Client: The target is a bacterial MoaD/ThiS family protein: MGKHPTHTIPITVRFITIMQSYSGQREIQMDLPHDPNQAIEIIIDKFHIPWKGNLEKRARIFINKKFSNAFIKSGERLNADDVIAFIPISGGG

The starting minibinder is: SEEELLKRDKKKMKKTARRIRRRLIRVIKKYGGHSPSARKLIKRLKEQYDDYMDILGQMELLQ

Consultant: All structures and binding effects discussed here are predicted, not measured.

Client: What happens with Y52F and D54G, in the binder's second helix?

Consultant: Predicted affinity decreases sharply, and the variant cannot be placed reliably. Tyr52 originally rests against target Ile16, Thr17 and Ile87 and hydrogen-bonds to the Pro88 backbone, while Asp54 pairs with target Arg14. The swaps remove both the hydroxyl and the charge.

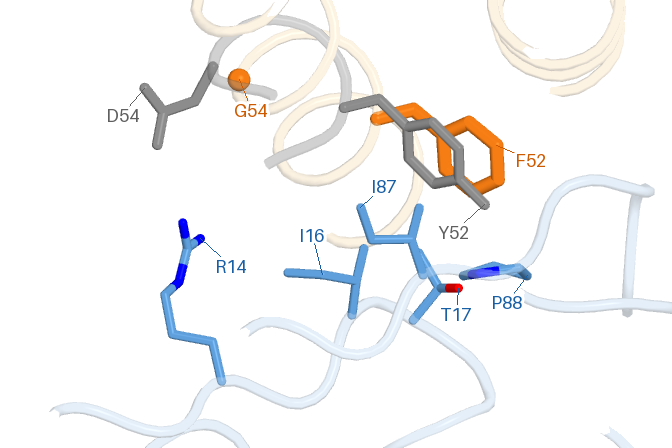
Y52F and D54G near target Arg14 and Pro88, with old side chains gray, new ones orange and target residues blue. Dashes in these pictures mark polar contacts in a single prediction; the description keeps to bonds found in a majority of the models.

Client: And Y52F with D54E?

Consultant: This is computed to be unfavorable, though less severely. Phe52 keeps its nonpolar neighbors without the hydrogen bond, and Glu54 preserves the salt bridge to target Arg14. Since both variants share Phe52, glutamate probably outperforms glycine through its charge or its better support of a helix.

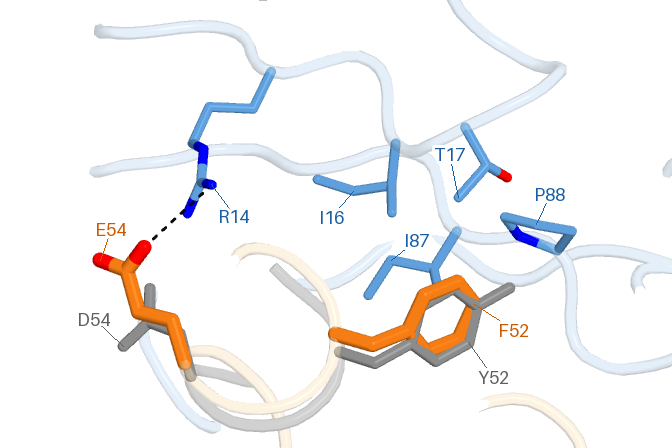
Y52F and D54E near target Arg14, Ile87 and Pro88.

Client: What about D9L and Q58E, one in each helix?

Consultant: Predicted affinity decreases greatly, with no dependable binding arrangement. Leucine cannot reproduce the salt bridge from Asp9 to target Arg60, and glutamate puts a charge where Gln58 meets target Phe62. Either could be costly.

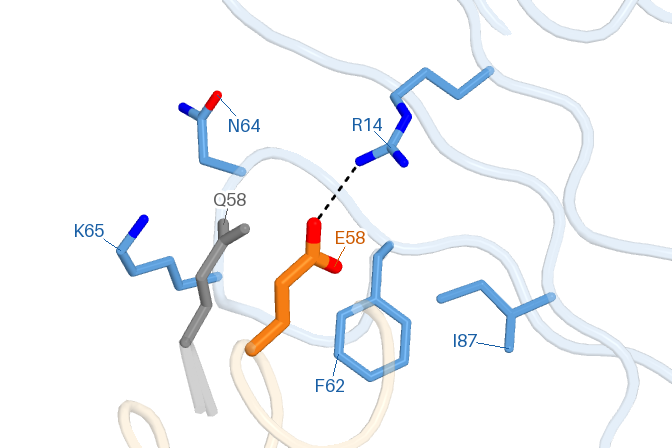
Q58E beside target Arg14, Phe62 and Lys65.

Client: How do L6E and K10Y fare in the first helix?

Consultant: Predicted affinity increases, and this variant replaces the starting design as the incumbent. Glu6 retains leucine's contact with target Phe67, which Tyr10 now grazes, whereas Lys10 had no steady partner. Binder Met13 also gains target Arg60 and Phe62. The helix may sit better, but neither swap alone can take credit.

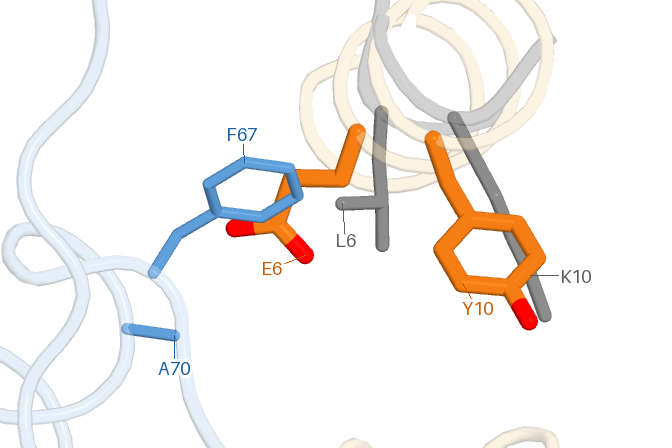
L6E and K10Y near target Phe67 and Ala70.

Client: From there, what do D9A and M13I do?

Consultant: They are computed to be unfavorable. Ala9 still touches target Phe67 and Ile89 but loses the Arg60 salt bridge. Ile13 keeps target Phe67, Ile87 and Ile89, yet misses Arg60 and Phe62, which the longer methionine reaches.

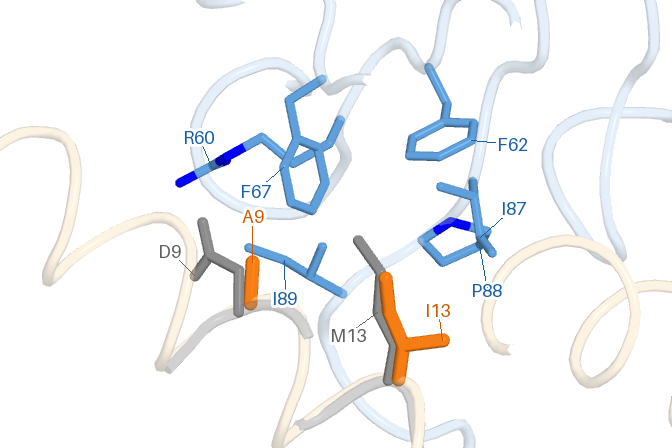
D9A and M13I among target Arg60, Phe62, Phe67 and Ile89.

Client: And M13V with Q63E, at the binder's tail?

Consultant: Predicted affinity is essentially unchanged, so the incumbent stays. Of methionine's target partners, Val13 keeps only Phe67 and Ile87, and position 63 has no steady contact either way. Position 13 apparently tolerates a smaller side chain, which points toward losing Asp9 as the previous variant's problem.

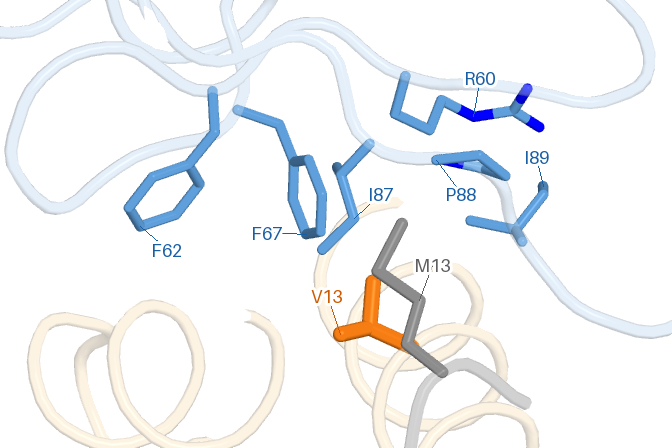
M13V near target Phe67, Ile87 and Ile89.

Client: What about E6F with Q48H?

Consultant: The pair is computed to be strongly unfavorable. In the incumbent, Glu6 lies against target Phe67 and Gln48 against target Thr17. Both swaps introduce rings, but without a trustworthy placement for the variant, contacts cannot explain the loss.

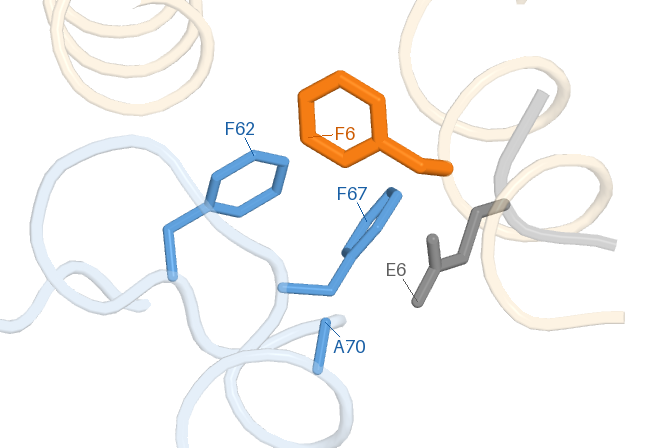
E6F, overlaid on the earlier design's pose, near target Phe62, Phe67 and Ala70.

Client: Suppose M13I comes with D9T.

Consultant: Predicted affinity decreases steeply. Thr9 loses the bridge to target Arg60, and both swapped residues lose target Ile89. Only position 9 distinguishes this from the milder alanine variant, so threonine's branching may suit this helix or surface poorly.

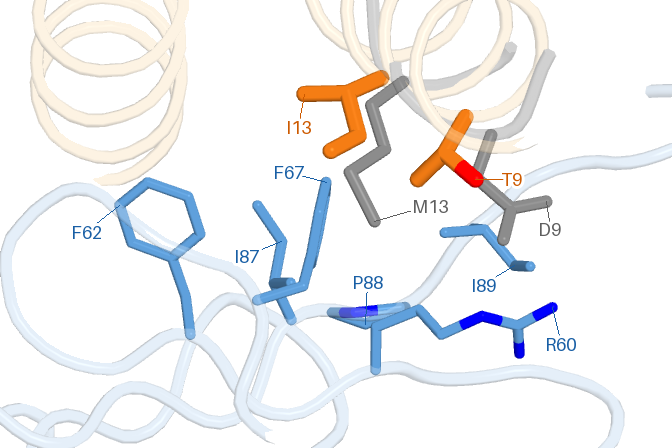
D9T and M13I near target Arg60, Phe67 and Ile87.

Client: How does E6W do with D9Q?

Consultant: It is computed to be highly unfavorable, and no reliable complex emerges. Two binder acids beside target Phe67 become neutral. Losing the partner for target Arg60 would fit the other position 9 results, though tryptophan's share cannot be separated.

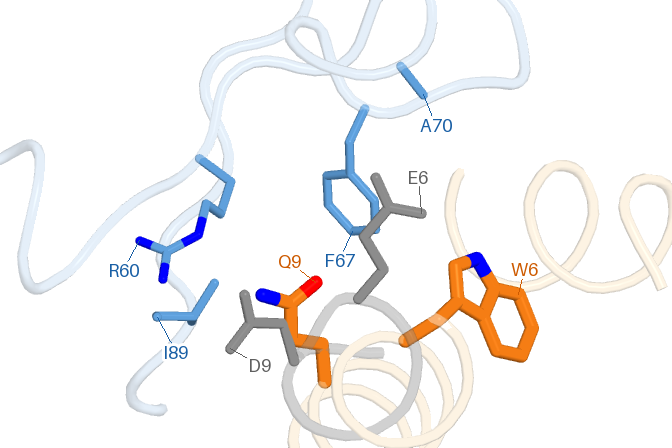
E6W and D9Q beside target Arg60 and Phe67.

Client: What of L5R and T16I, both in the first helix?

Consultant: Predicted affinity increases, and both swaps join the incumbent. Binder Thr16 only skims target Ile89 and Ser90, whereas isoleucine settles against Ile89, a plausible hydrophobic gain. Leu5 had no steady contact, and Arg5 approaches the similarly charged target Arg60. That makes T16I the likelier contributor, although it is not isolated.

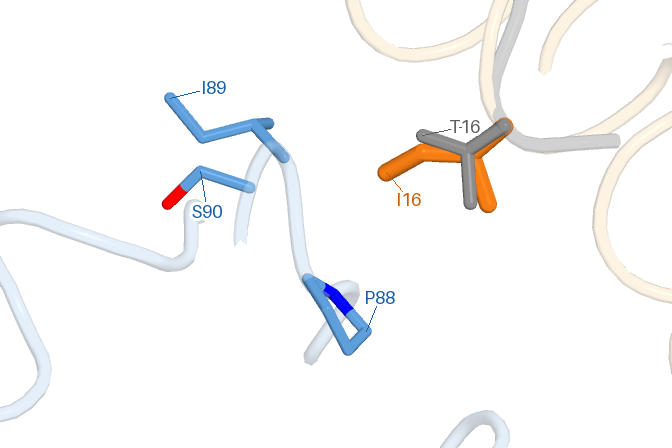
T16I beside target Pro88, Ile89 and Ser90.

Client: And E6L with M59V?

Consultant: Here predicted affinity decreases. Leu6 maintains contact with target Phe67. In the second helix, Met59 spans target Phe62 and Phe67, but valine reaches only Phe62, suggesting that length matters for covering these rings.

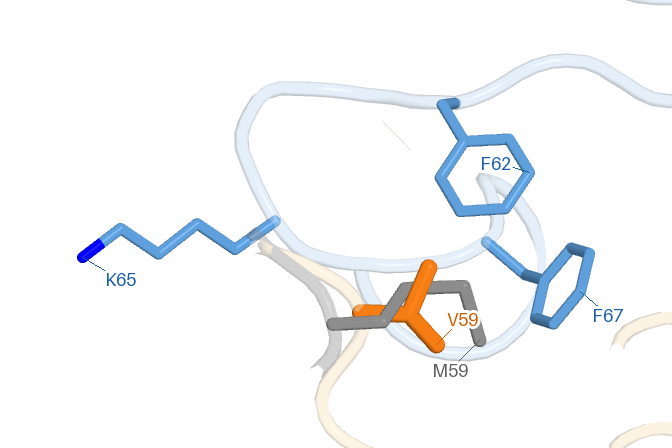
M59V near target Phe62, Lys65 and Phe67.

Client: What do M13F and Y52F give?

Consultant: Together they are computed to be unfavorable. Phe13 adds target Arg60 and Phe67 to methionine's contacts, but Phe52 loses target Thr17 and the hydrogen bond to Pro88. Binder Ile55 also leaves target Phe62. Extra contact at one site seemingly cannot offset these losses.

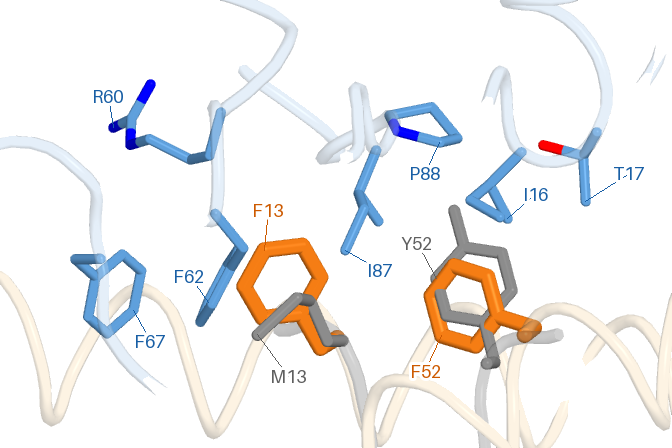
M13F and Y52F among target Thr17, Phe62, Phe67 and Pro88.

Client: How about K12F with D54E?

Consultant: Predicted affinity decreases. Lys12 lies along target Ile89, which phenylalanine merely brushes despite being more hydrophobic. Glu54 still pairs with target Arg14, although its extra length might fit less well.

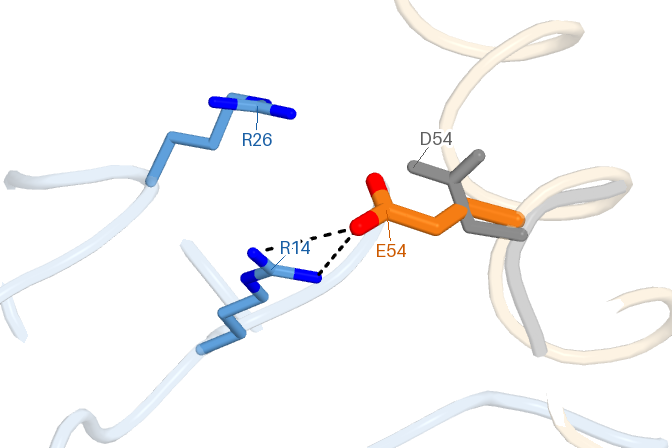
D54E near target Arg14 and Arg26.

Client: And D9Q with K12I?

Consultant: A large decrease in predicted affinity follows. Ile12 preserves contact with target Ile89, but Gln9 loses target Arg60, and binder Met13 slips from target Phe62 and Ile89. The missing acid is again the likely cause.

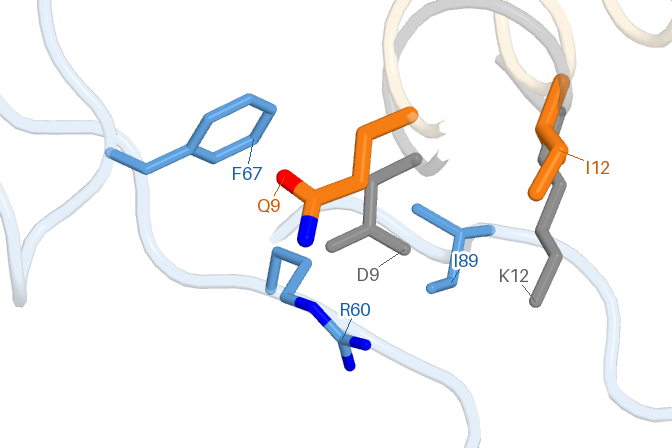
D9Q and K12I near target Arg60, Phe67 and Ile89.

Client: What happens with E6A and I16S in the binder?

Consultant: That variant is computed to be unfavorable. Ala6 still meets target Phe67, while Ser16 trades isoleucine's firm contact with target Ile89 for glancing ones with Ile89, Ser90 and Gly91. This supports a hydrophobic preference at binder position 16.

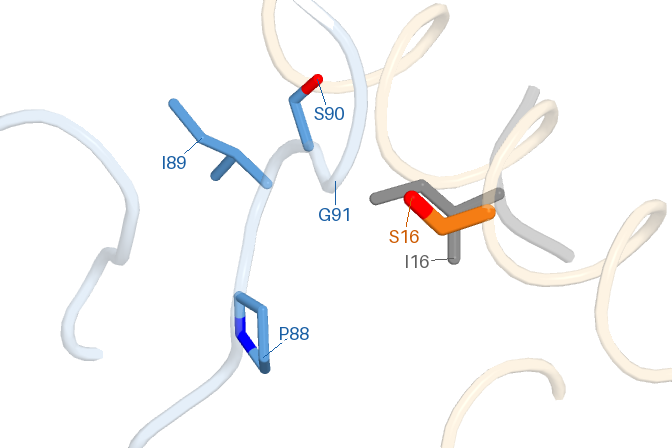
I16S beside target Ile89, Ser90 and Gly91.

Client: What if D9Q accompanies E6D?

Consultant: Predicted affinity decreases sharply. Asp6 keeps target Phe67, and Gln9 touches target Arg60 and Phe67 as aspartate does, but without a salt bridge. Simply reaching the arginine appears insufficient without a negative charge.

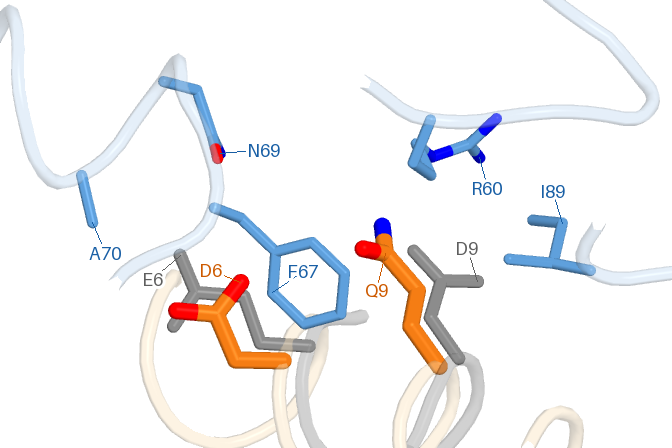
E6D and D9Q near target Arg60, Phe67 and Asn69.

Client: And E6W with Q58K?

Consultant: This pair is computed to be favorable and joins the incumbent. Trp6 offers target Phe67 a broad aromatic surface in place of glutamate. Lys58 keeps glutamine's contact with target Lys65 and adds Phe62, despite the nearby positive Arg14. Binder Glu2 also regains a salt bridge to target Lys73. Better coverage of the rings may explain the gain, with either swap contributing.

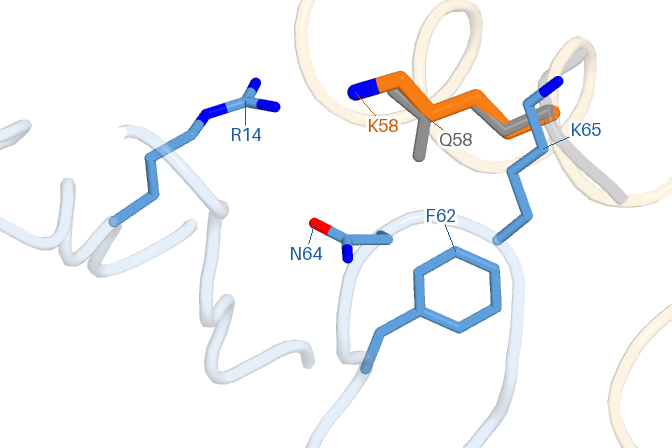
Q58K among target Arg14, Phe62 and Lys65.

Client: Which design is best overall?

Consultant: The one carrying L5R, L6W, K10Y, T16I and Q58K, with a confidently modelled interface and a large increase in predicted affinity over the start: SEEERWKRDYKKMKKIARRIRRRLIRVIKKYGGHSPSARKLIKRLKEQYDDYMDILGKMELLQ

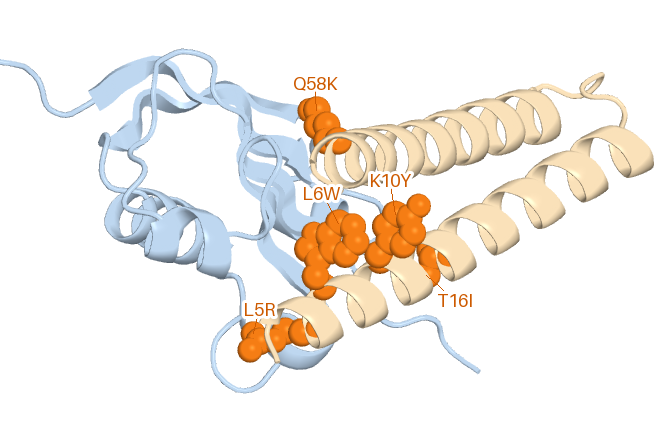
The final complex, with the target pale blue, the binder pale orange and side chains that differ from the start as orange spheres.

Client: What does this target want from a binder?

Consultant: The predictions favor nonpolar coverage of target Phe62, Phe67, Ile87 and Ile89, bordered by polar anchors. The clearest anchor is binder Asp9, facing target Arg60, since every variant replacing it fares worse. Tyr52 appears valuable for its hydrogen bond to the target backbone, and Asp54 for pairing with target Arg14.

For coverage, they favor a binder with isoleucine at 16, a long methionine at 59 and a hydrophobic residue at 13, where valine seems tolerated. Trp6 and Lys58 are favored together. Because the swaps come in pairs, individual preferences remain inferences, but the predictions argue against neutralizing position 9, removing the hydroxyl at 52, putting glycine at 54, or shrinking 16 or 59.